# Fitting a nanobody to a Thoeris anti-defense 2-like protein

The site on this Xenorhabdus target, a Thoeris anti-defense 2-like domain-containing protein, mixed leucines, prolines and aromatic rings with polar and charged groups. A nanobody had to cover the greasy parts without leaving buried polar groups unpaired. All structures and binding effects described here were computed, not measured.

Target sequence: MSEINKPEKTSANQNCFINPDQYKNHDVVAPVGSYPWAIIQLYLGNLMYRNDWDYPNEYIGLVPESGEGDNLPYVIKKRIHNNFEQWQPAQEDMMACDWVMY

Starting nanobody: QVQLQESGGGLVQPGGSLRLSCAASGLTGSILLMSWYRQAPGKERELVATTVVRTGETQYADSVKGRFTISRDNAKNTVSLQMNSLKPEDTAVYYCNLIPKGYPGAYDYWGQGTQVTVSS

Predicted starting complex, target first:
Amino acid sequence: MSEINKPEKTSANQNCFINPDQYKNHDVVAPVGSYPWAIIQLYLGNLMYRNDWDYPNEYIGLVPESGEGDNLPYVIKKRIHNNFEQWQPAQEDMMACDWVMY
Amino acid sequence: QVQLQESGGGLVQPGGSLRLSCAASGLTGSILLMSWYRQAPGKERELVATTVVRTGETQYADSVKGRFTISRDNAKNTVSLQMNSLKPEDTAVYYCNLIPKGYPGAYDYWGQGTQVTVSS
Repeated sequence: MSEINKPEKTSANQNCFINPDQYKNHDVVAPVGSYPWAIIQLYLGNLMYRNDWDYPNEYIGLVPESGEGDNLPYVIKKRIHNNFEQWQPAQEDMMACDWVMY
Repeated sequence: QVQLQESGGGLVQPGGSLRLSCAASGLTGSILLMSWYRQAPGKERELVATTVVRTGETQYADSVKGRFTISRDNAKNTVSLQMNSLKPEDTAVYYCNLIPKGYPGAYDYWGQGTQVTVSS
């Protein structure tokens, strides 16, 4: 029974998306291997994987979504061999401590 | 303007060898991952070999283990694929793939492909 909260975020001149440049000159304060640490490394341009994934052919990376004009959002995509598609973390990914950087 | 140029393809008899090269130009940063893929007519593209630049680790598709060797020349931003004991099943267009450390993200770059044909 959830009330469906319709996303009312319609046109705004300034969409709120992550800006990876914000992370360039900041100290990272998160345990190595944790999900917060892994996400920061993605924003810094690195590829990340869980220790039990099929390394080195299964990983996530941050990429711009293609096709849209000046407001191109960044998305996280996951590579599994030949497939490279948008990815969202499962609960277990967010709670994991076995994230590894390439 | 990263550009990848493959070379070294051709026609060879079964049991022969070829060496593919991929030269990268236009890079402005470090490289994370370099790979070779191949696509035979009517089939999906498949990963052949991968090398992780930071660690030097490599992995190969089962069908090519022991026959193919991926290697990298740091000074020239070049990745190569030594293909020995070639079989007709290895006939395909081979593509170089490179993932640089991208800011703000990790983009795939692809070469144009080079044809390898193994026939008797």

Numbering is sequential along each chain, not by an antibody scheme. Each design was made from the best one so far, called the template, and compared with it. Substitutions always refer to the binder.

## The CDR2 and CDR3 faces

V52F/E57K/G102Y was predicted to make the binder less potent than the template. In CDR2, V52 had rested on target P56 and Y102, and E57 had hydrogen-bonded to target Y55. G102 in CDR3 only grazed target G45. The design had no reliable pose, so added bulk and charge reversal both remained suspects.

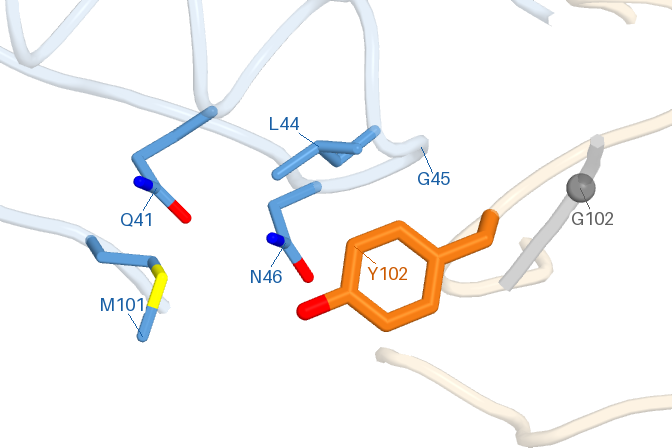
G102Y near target L44, G45 and N46, with the variant overlaid on the template's pose (old side chain gray, new one orange, target residues blue). Here and below, any dashes link polar atoms that lie close in one sampled model; only those that persist from model to model count as bonds in the text.

Predicted affinity fell after T50V/T55V/K101S. Binder T50 had hydrogen-bonded to target N57, T55 had brushed target Y55, and K101 had lain against target G45. Valine lacks threonine's hydroxyl, a possible cost at position 50, but no dependable complex emerged to confirm it.

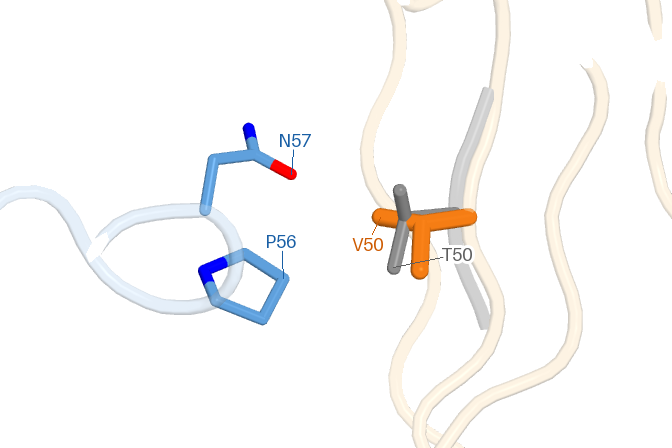
T50V beside target P56 and N57, overlaid on the template's pose.

For T55Y/I99Y/A106I, the predicted outcome was a loss of affinity. Binder T55 was peripheral, but I99 had packed against target L47 and Y59, and A106 had touched target L47 while pairing backbones with target L62. Larger side chains may have crowded this patch, though the new pose was uncertain.

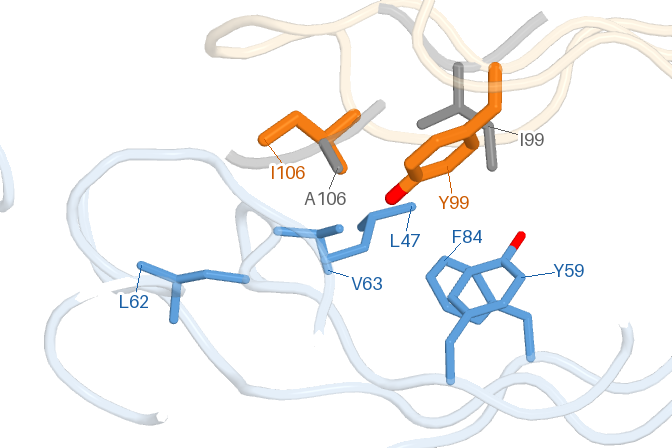
I99Y and A106I among target L47, Y59, L62 and F84.

S30P/E57D seemed favorable to binding in the model and became the template. CDR1 position 30 made no lasting contact either way, and D57 kept the glutamate's hydrogen bond and packing with target Y55. These contacts did not explain the gain, although proline or the shorter acid may have reduced flexibility.

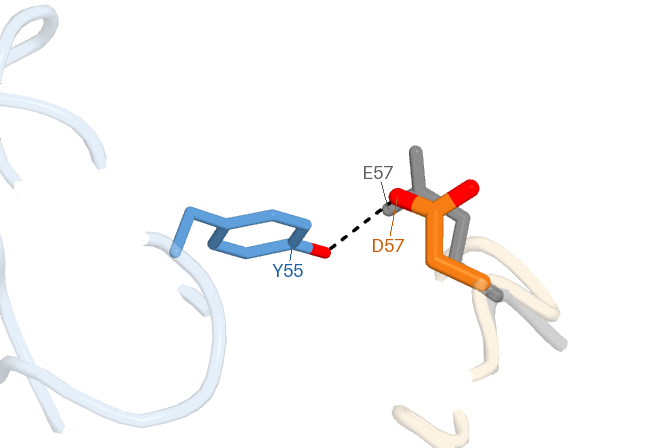
E57D beside target Y55.

## Along the CDR3 loop

Y107G left the predicted hold on the target much looser. Binder Y107 had no persistent target contact in this template, yet the glycine design lacked a credible pose. Perhaps the loop needed a side chain there to keep its shape.

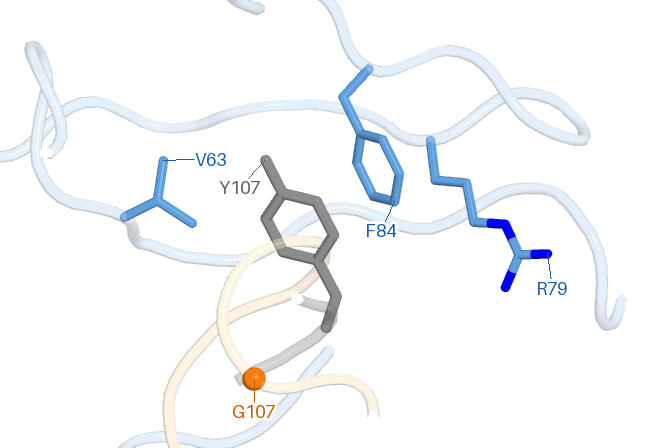
Y107G with target V63, R79 and F84.

L32W/Y107R was predicted to yield a much looser binder. L32 in CDR1 had packed on target N46 and L47, where tryptophan may have been too large. With Y107 also replaced and no trustworthy pose, the cause stayed open.

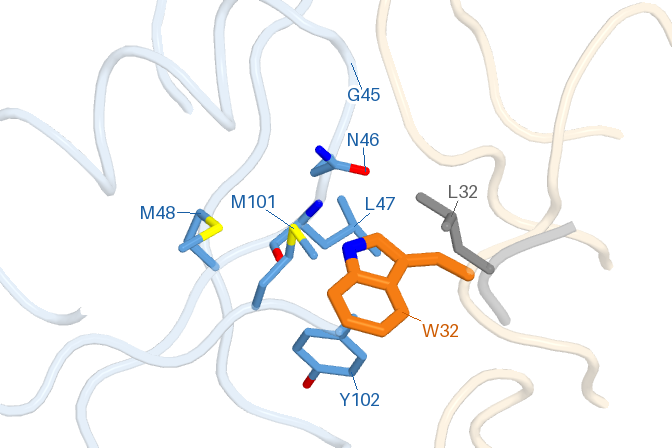
L32W near target G45, N46 and L47, overlaid on the template's pose.

D108E was predicted to make the binder far more potent, and it was carried forward. Binder D108 had formed a salt bridge with target R79 in the starting design but had no steady contact in the template. E108 made that bridge and packed on target F84, probably thanks to its extra methylene. Hydrogen bonds also appeared from binder Y37 to the target H81 backbone, between the backbones of binder G105 and target Y43, and from binder Y107 to target Y74.

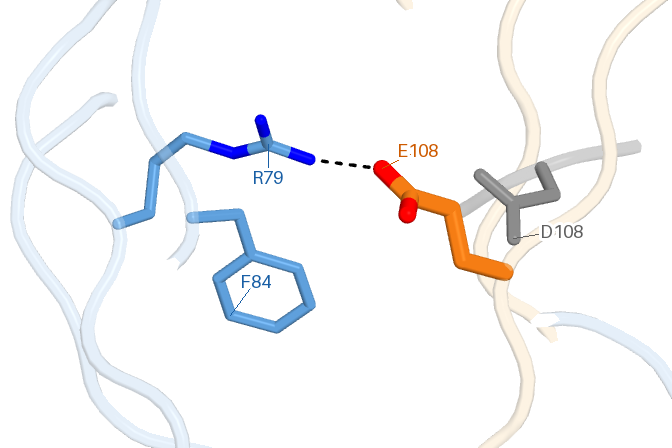
D108E beside target R79 and F84.

Computed affinity dropped sharply after G105L. The leucine reached target L62, but the backbone bond to target Y43 disappeared, along with framework contacts to target N57, H81 and N82. Glycine probably allowed a close approach or backbone shape that leucine could not match.

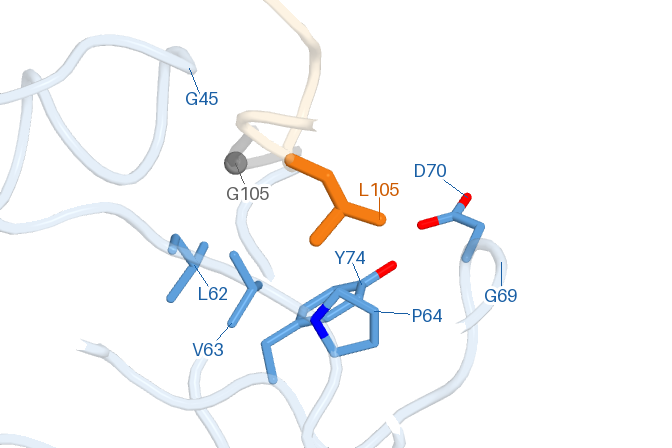
G105L near target L62, P64 and Y74.

## The hydrophobic patch and its rim

For L33P/Y103F/Y107R, the prediction was a large loss of affinity. Binder L33 had covered target L47, Y59 and Y102. Y103 had packed on target P20 and K24 and hydrogen-bonded to target D21, while Y107 had engaged target P64 and Y74. Without a convincing pose, the loss could not be assigned to any one substitution.

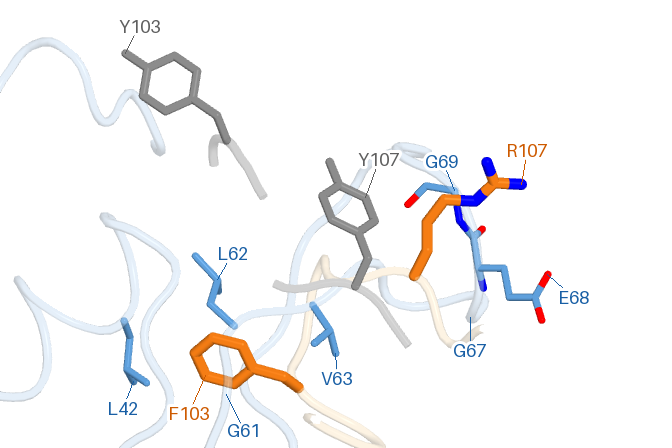
Y103F and Y107R with target L42, L62, V63 and E68, overlaid on the template's pose.

T50F/I99L/Y109V appeared strongly unfavorable to predicted binding. Binder F50 kept target P56 but lost the hydrogen bond to target N57. L99 kept target L47 but lost Y59, and V109 gave up the tyrosine's contact with target E68. Packing by binder L32 and L33 also thinned, suggesting a poorer fit across the interface.

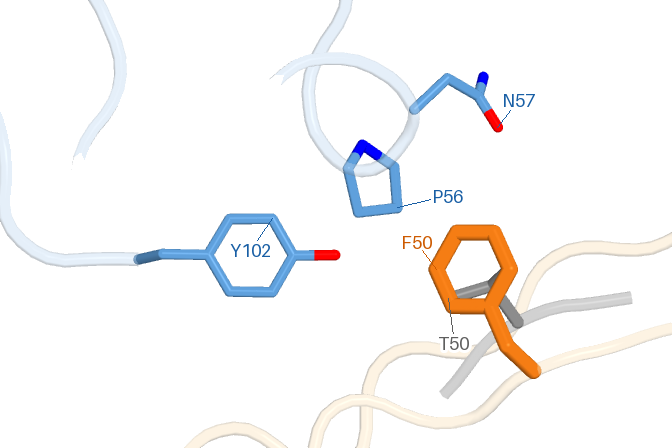
T50F near target P56, N57 and Y102.

L32H/Y103F left the modelled grip much looser. Binder H32 stayed on target L47 and bonded to the target G45 backbone. F103 kept target P20 but traded D21 and K24 for L62 and Y74. Binder G105 lost its backbone pairing and I99 left target L47, so CDR3 seemed to have shifted.

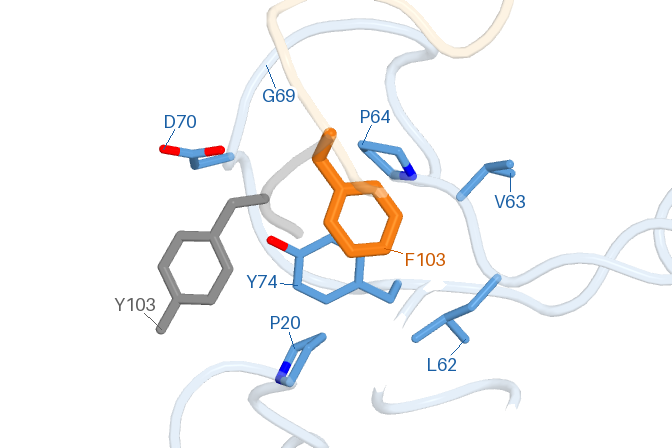
Y103F near target P20, L62 and Y74, with the template overlaid on the new pose.

L33P alone was predicted to yield a far looser binder. It removed the leucine that lay on target L47, Y59 and Y102, and no reliable pose remained. Proline offers less reach and restricts the backbone, which this template apparently could not accommodate.

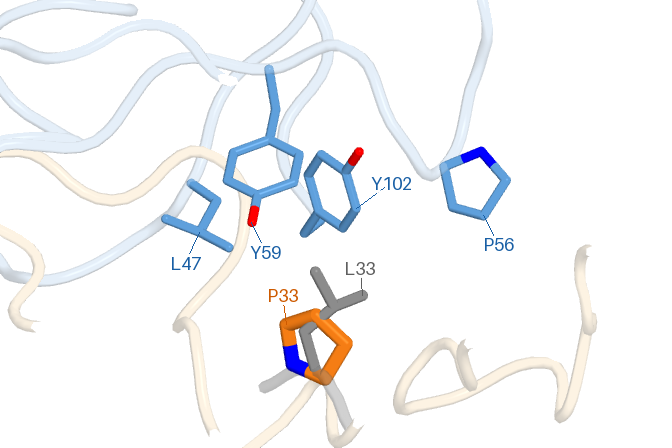
L33P near target L47, Y59 and Y102, overlaid on the template's pose.

L33P/P100A/Y103F was predicted to make the binder more potent and became the template. Binder P33 kept target L47 and Y102 but not Y59. F103 gave up the D21 hydrogen bond and packed on target N19, P20 and L44. Binder I99 gained target F84 and P104 gained target F17, while L32, T50 and R54 each shed some packing.

Position 100 had no steady contact before or after. Since L33P and Y103F had previously appeared only in losing designs, removing P100 may have let CDR3 settle around them. P100A was never tried alone, however, so the gain belonged to the combination.

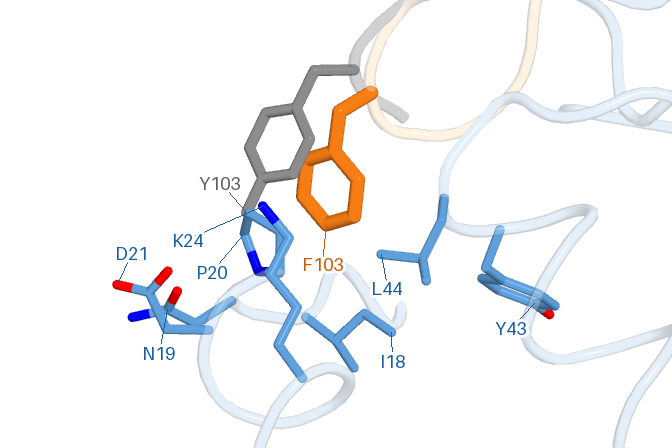
Y103F among target N19, P20, D21 and L44.

Predicted affinity was greatly reduced after L32F/D57R/I99V. Binder F32 added contact with target Y102, but R57 lost the hydrogen bond to target Y55, and the smaller V99 kept target L47 while losing Y59 and F84. Binder T50 also lost its bond to target N57. The new aromatic contact apparently could not offset these losses.

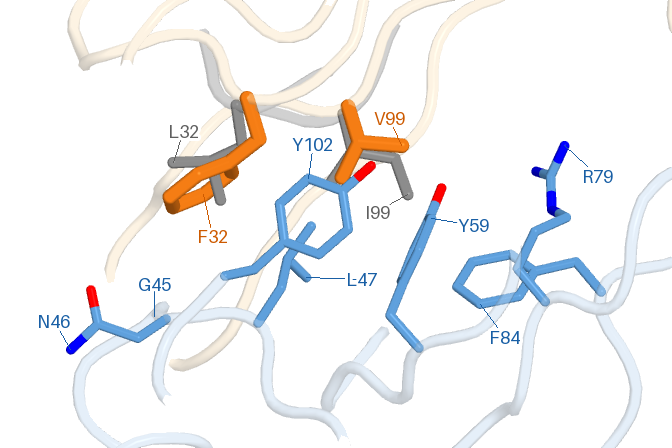
I99V and L32F near target L47, Y59, F84 and Y102.

For L32H/Y107R, the predicted outcome was little change in affinity, so the template stayed. Binder H32 kept target L47 and added Y102 and a bond to the G45 backbone. R107 retained the contacts with target P64 and Y74 and formed a salt bridge with target D70, while binder K101 lost its bond to target N46. The cost of desolvating the new polar groups may have cancelled their benefit. Both substitutions had appeared in heavy losses, so context evidently mattered.

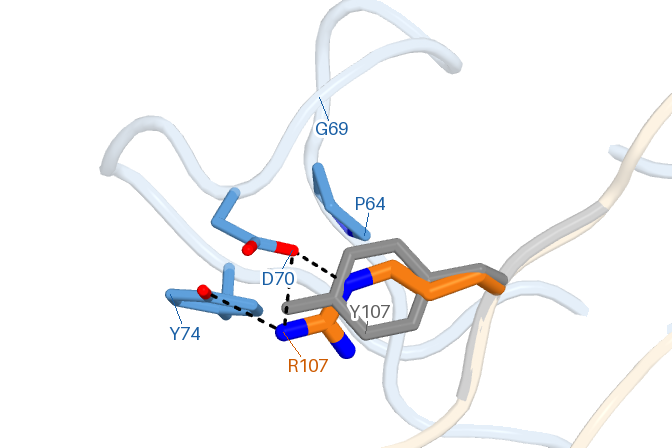
Y107R near target P64, D70 and Y74.

D57G/F103M/Y107F seemed unfavorable to binding in the model. Binder G57 let go of target Y55, M103 kept only target P20, and F107 stayed on target P64 but lost Y74. Binder P104 gained a backbone bond to target Y74, but T50 lost target N57. Each substitution gave up contacts, and any could have contributed.

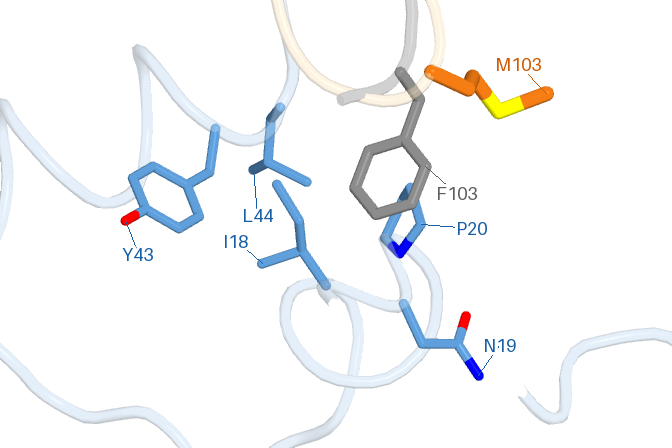
F103M near target N19, P20 and L44.

## The interface as a whole

The best design carried S30P/L33P/E57D/P100A/Y103F/D108E. It was predicted to bind far better than the starting nanobody, with a confidently modelled interface.

Final sequence: QVQLQESGGGLVQPGGSLRLSCAASGLTGPILPMSWYRQAPGKERELVATTVVRTGDTQYADSVKGRFTISRDNAKNTVSLQMNSLKPEDTAVYYCNLIAKGFPGAYEYWGQGTQVTVSS

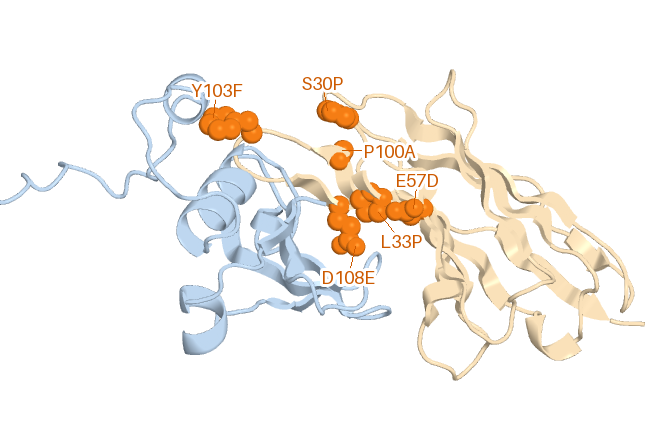
The final complex, with the target pale blue, the binder pale orange and the side chains that differ from the start as orange spheres.

The predictions most clearly favored glutamate at binder position 108, reaching target R79 and F84, and glycine at 105, pairing with the target Y43 backbone. Binder Y107 covered target P64 and Y74. Arginine was tolerated there in one combination, whereas glycine was costly in an earlier template.

Evidence from combined substitutions was softer. It favored isoleucine at binder 99 against target L47, Y59 and F84, an aromatic ring at 103 against target P20, and a small residue at 106, where the backbone paired with target L62. Leucine, or in one context histidine, suited position 32 beside target L47. In CDR2, the predictions favored threonine at 50 for target N57 and an acid at 57 for target Y55.

The models argued against extra bulk at binder 105 and, less firmly, at 32, 50 and 99, and against a positive charge at 57. Proline at 33 was favored only together with A100 and F103, so those substitutions were best treated as a set.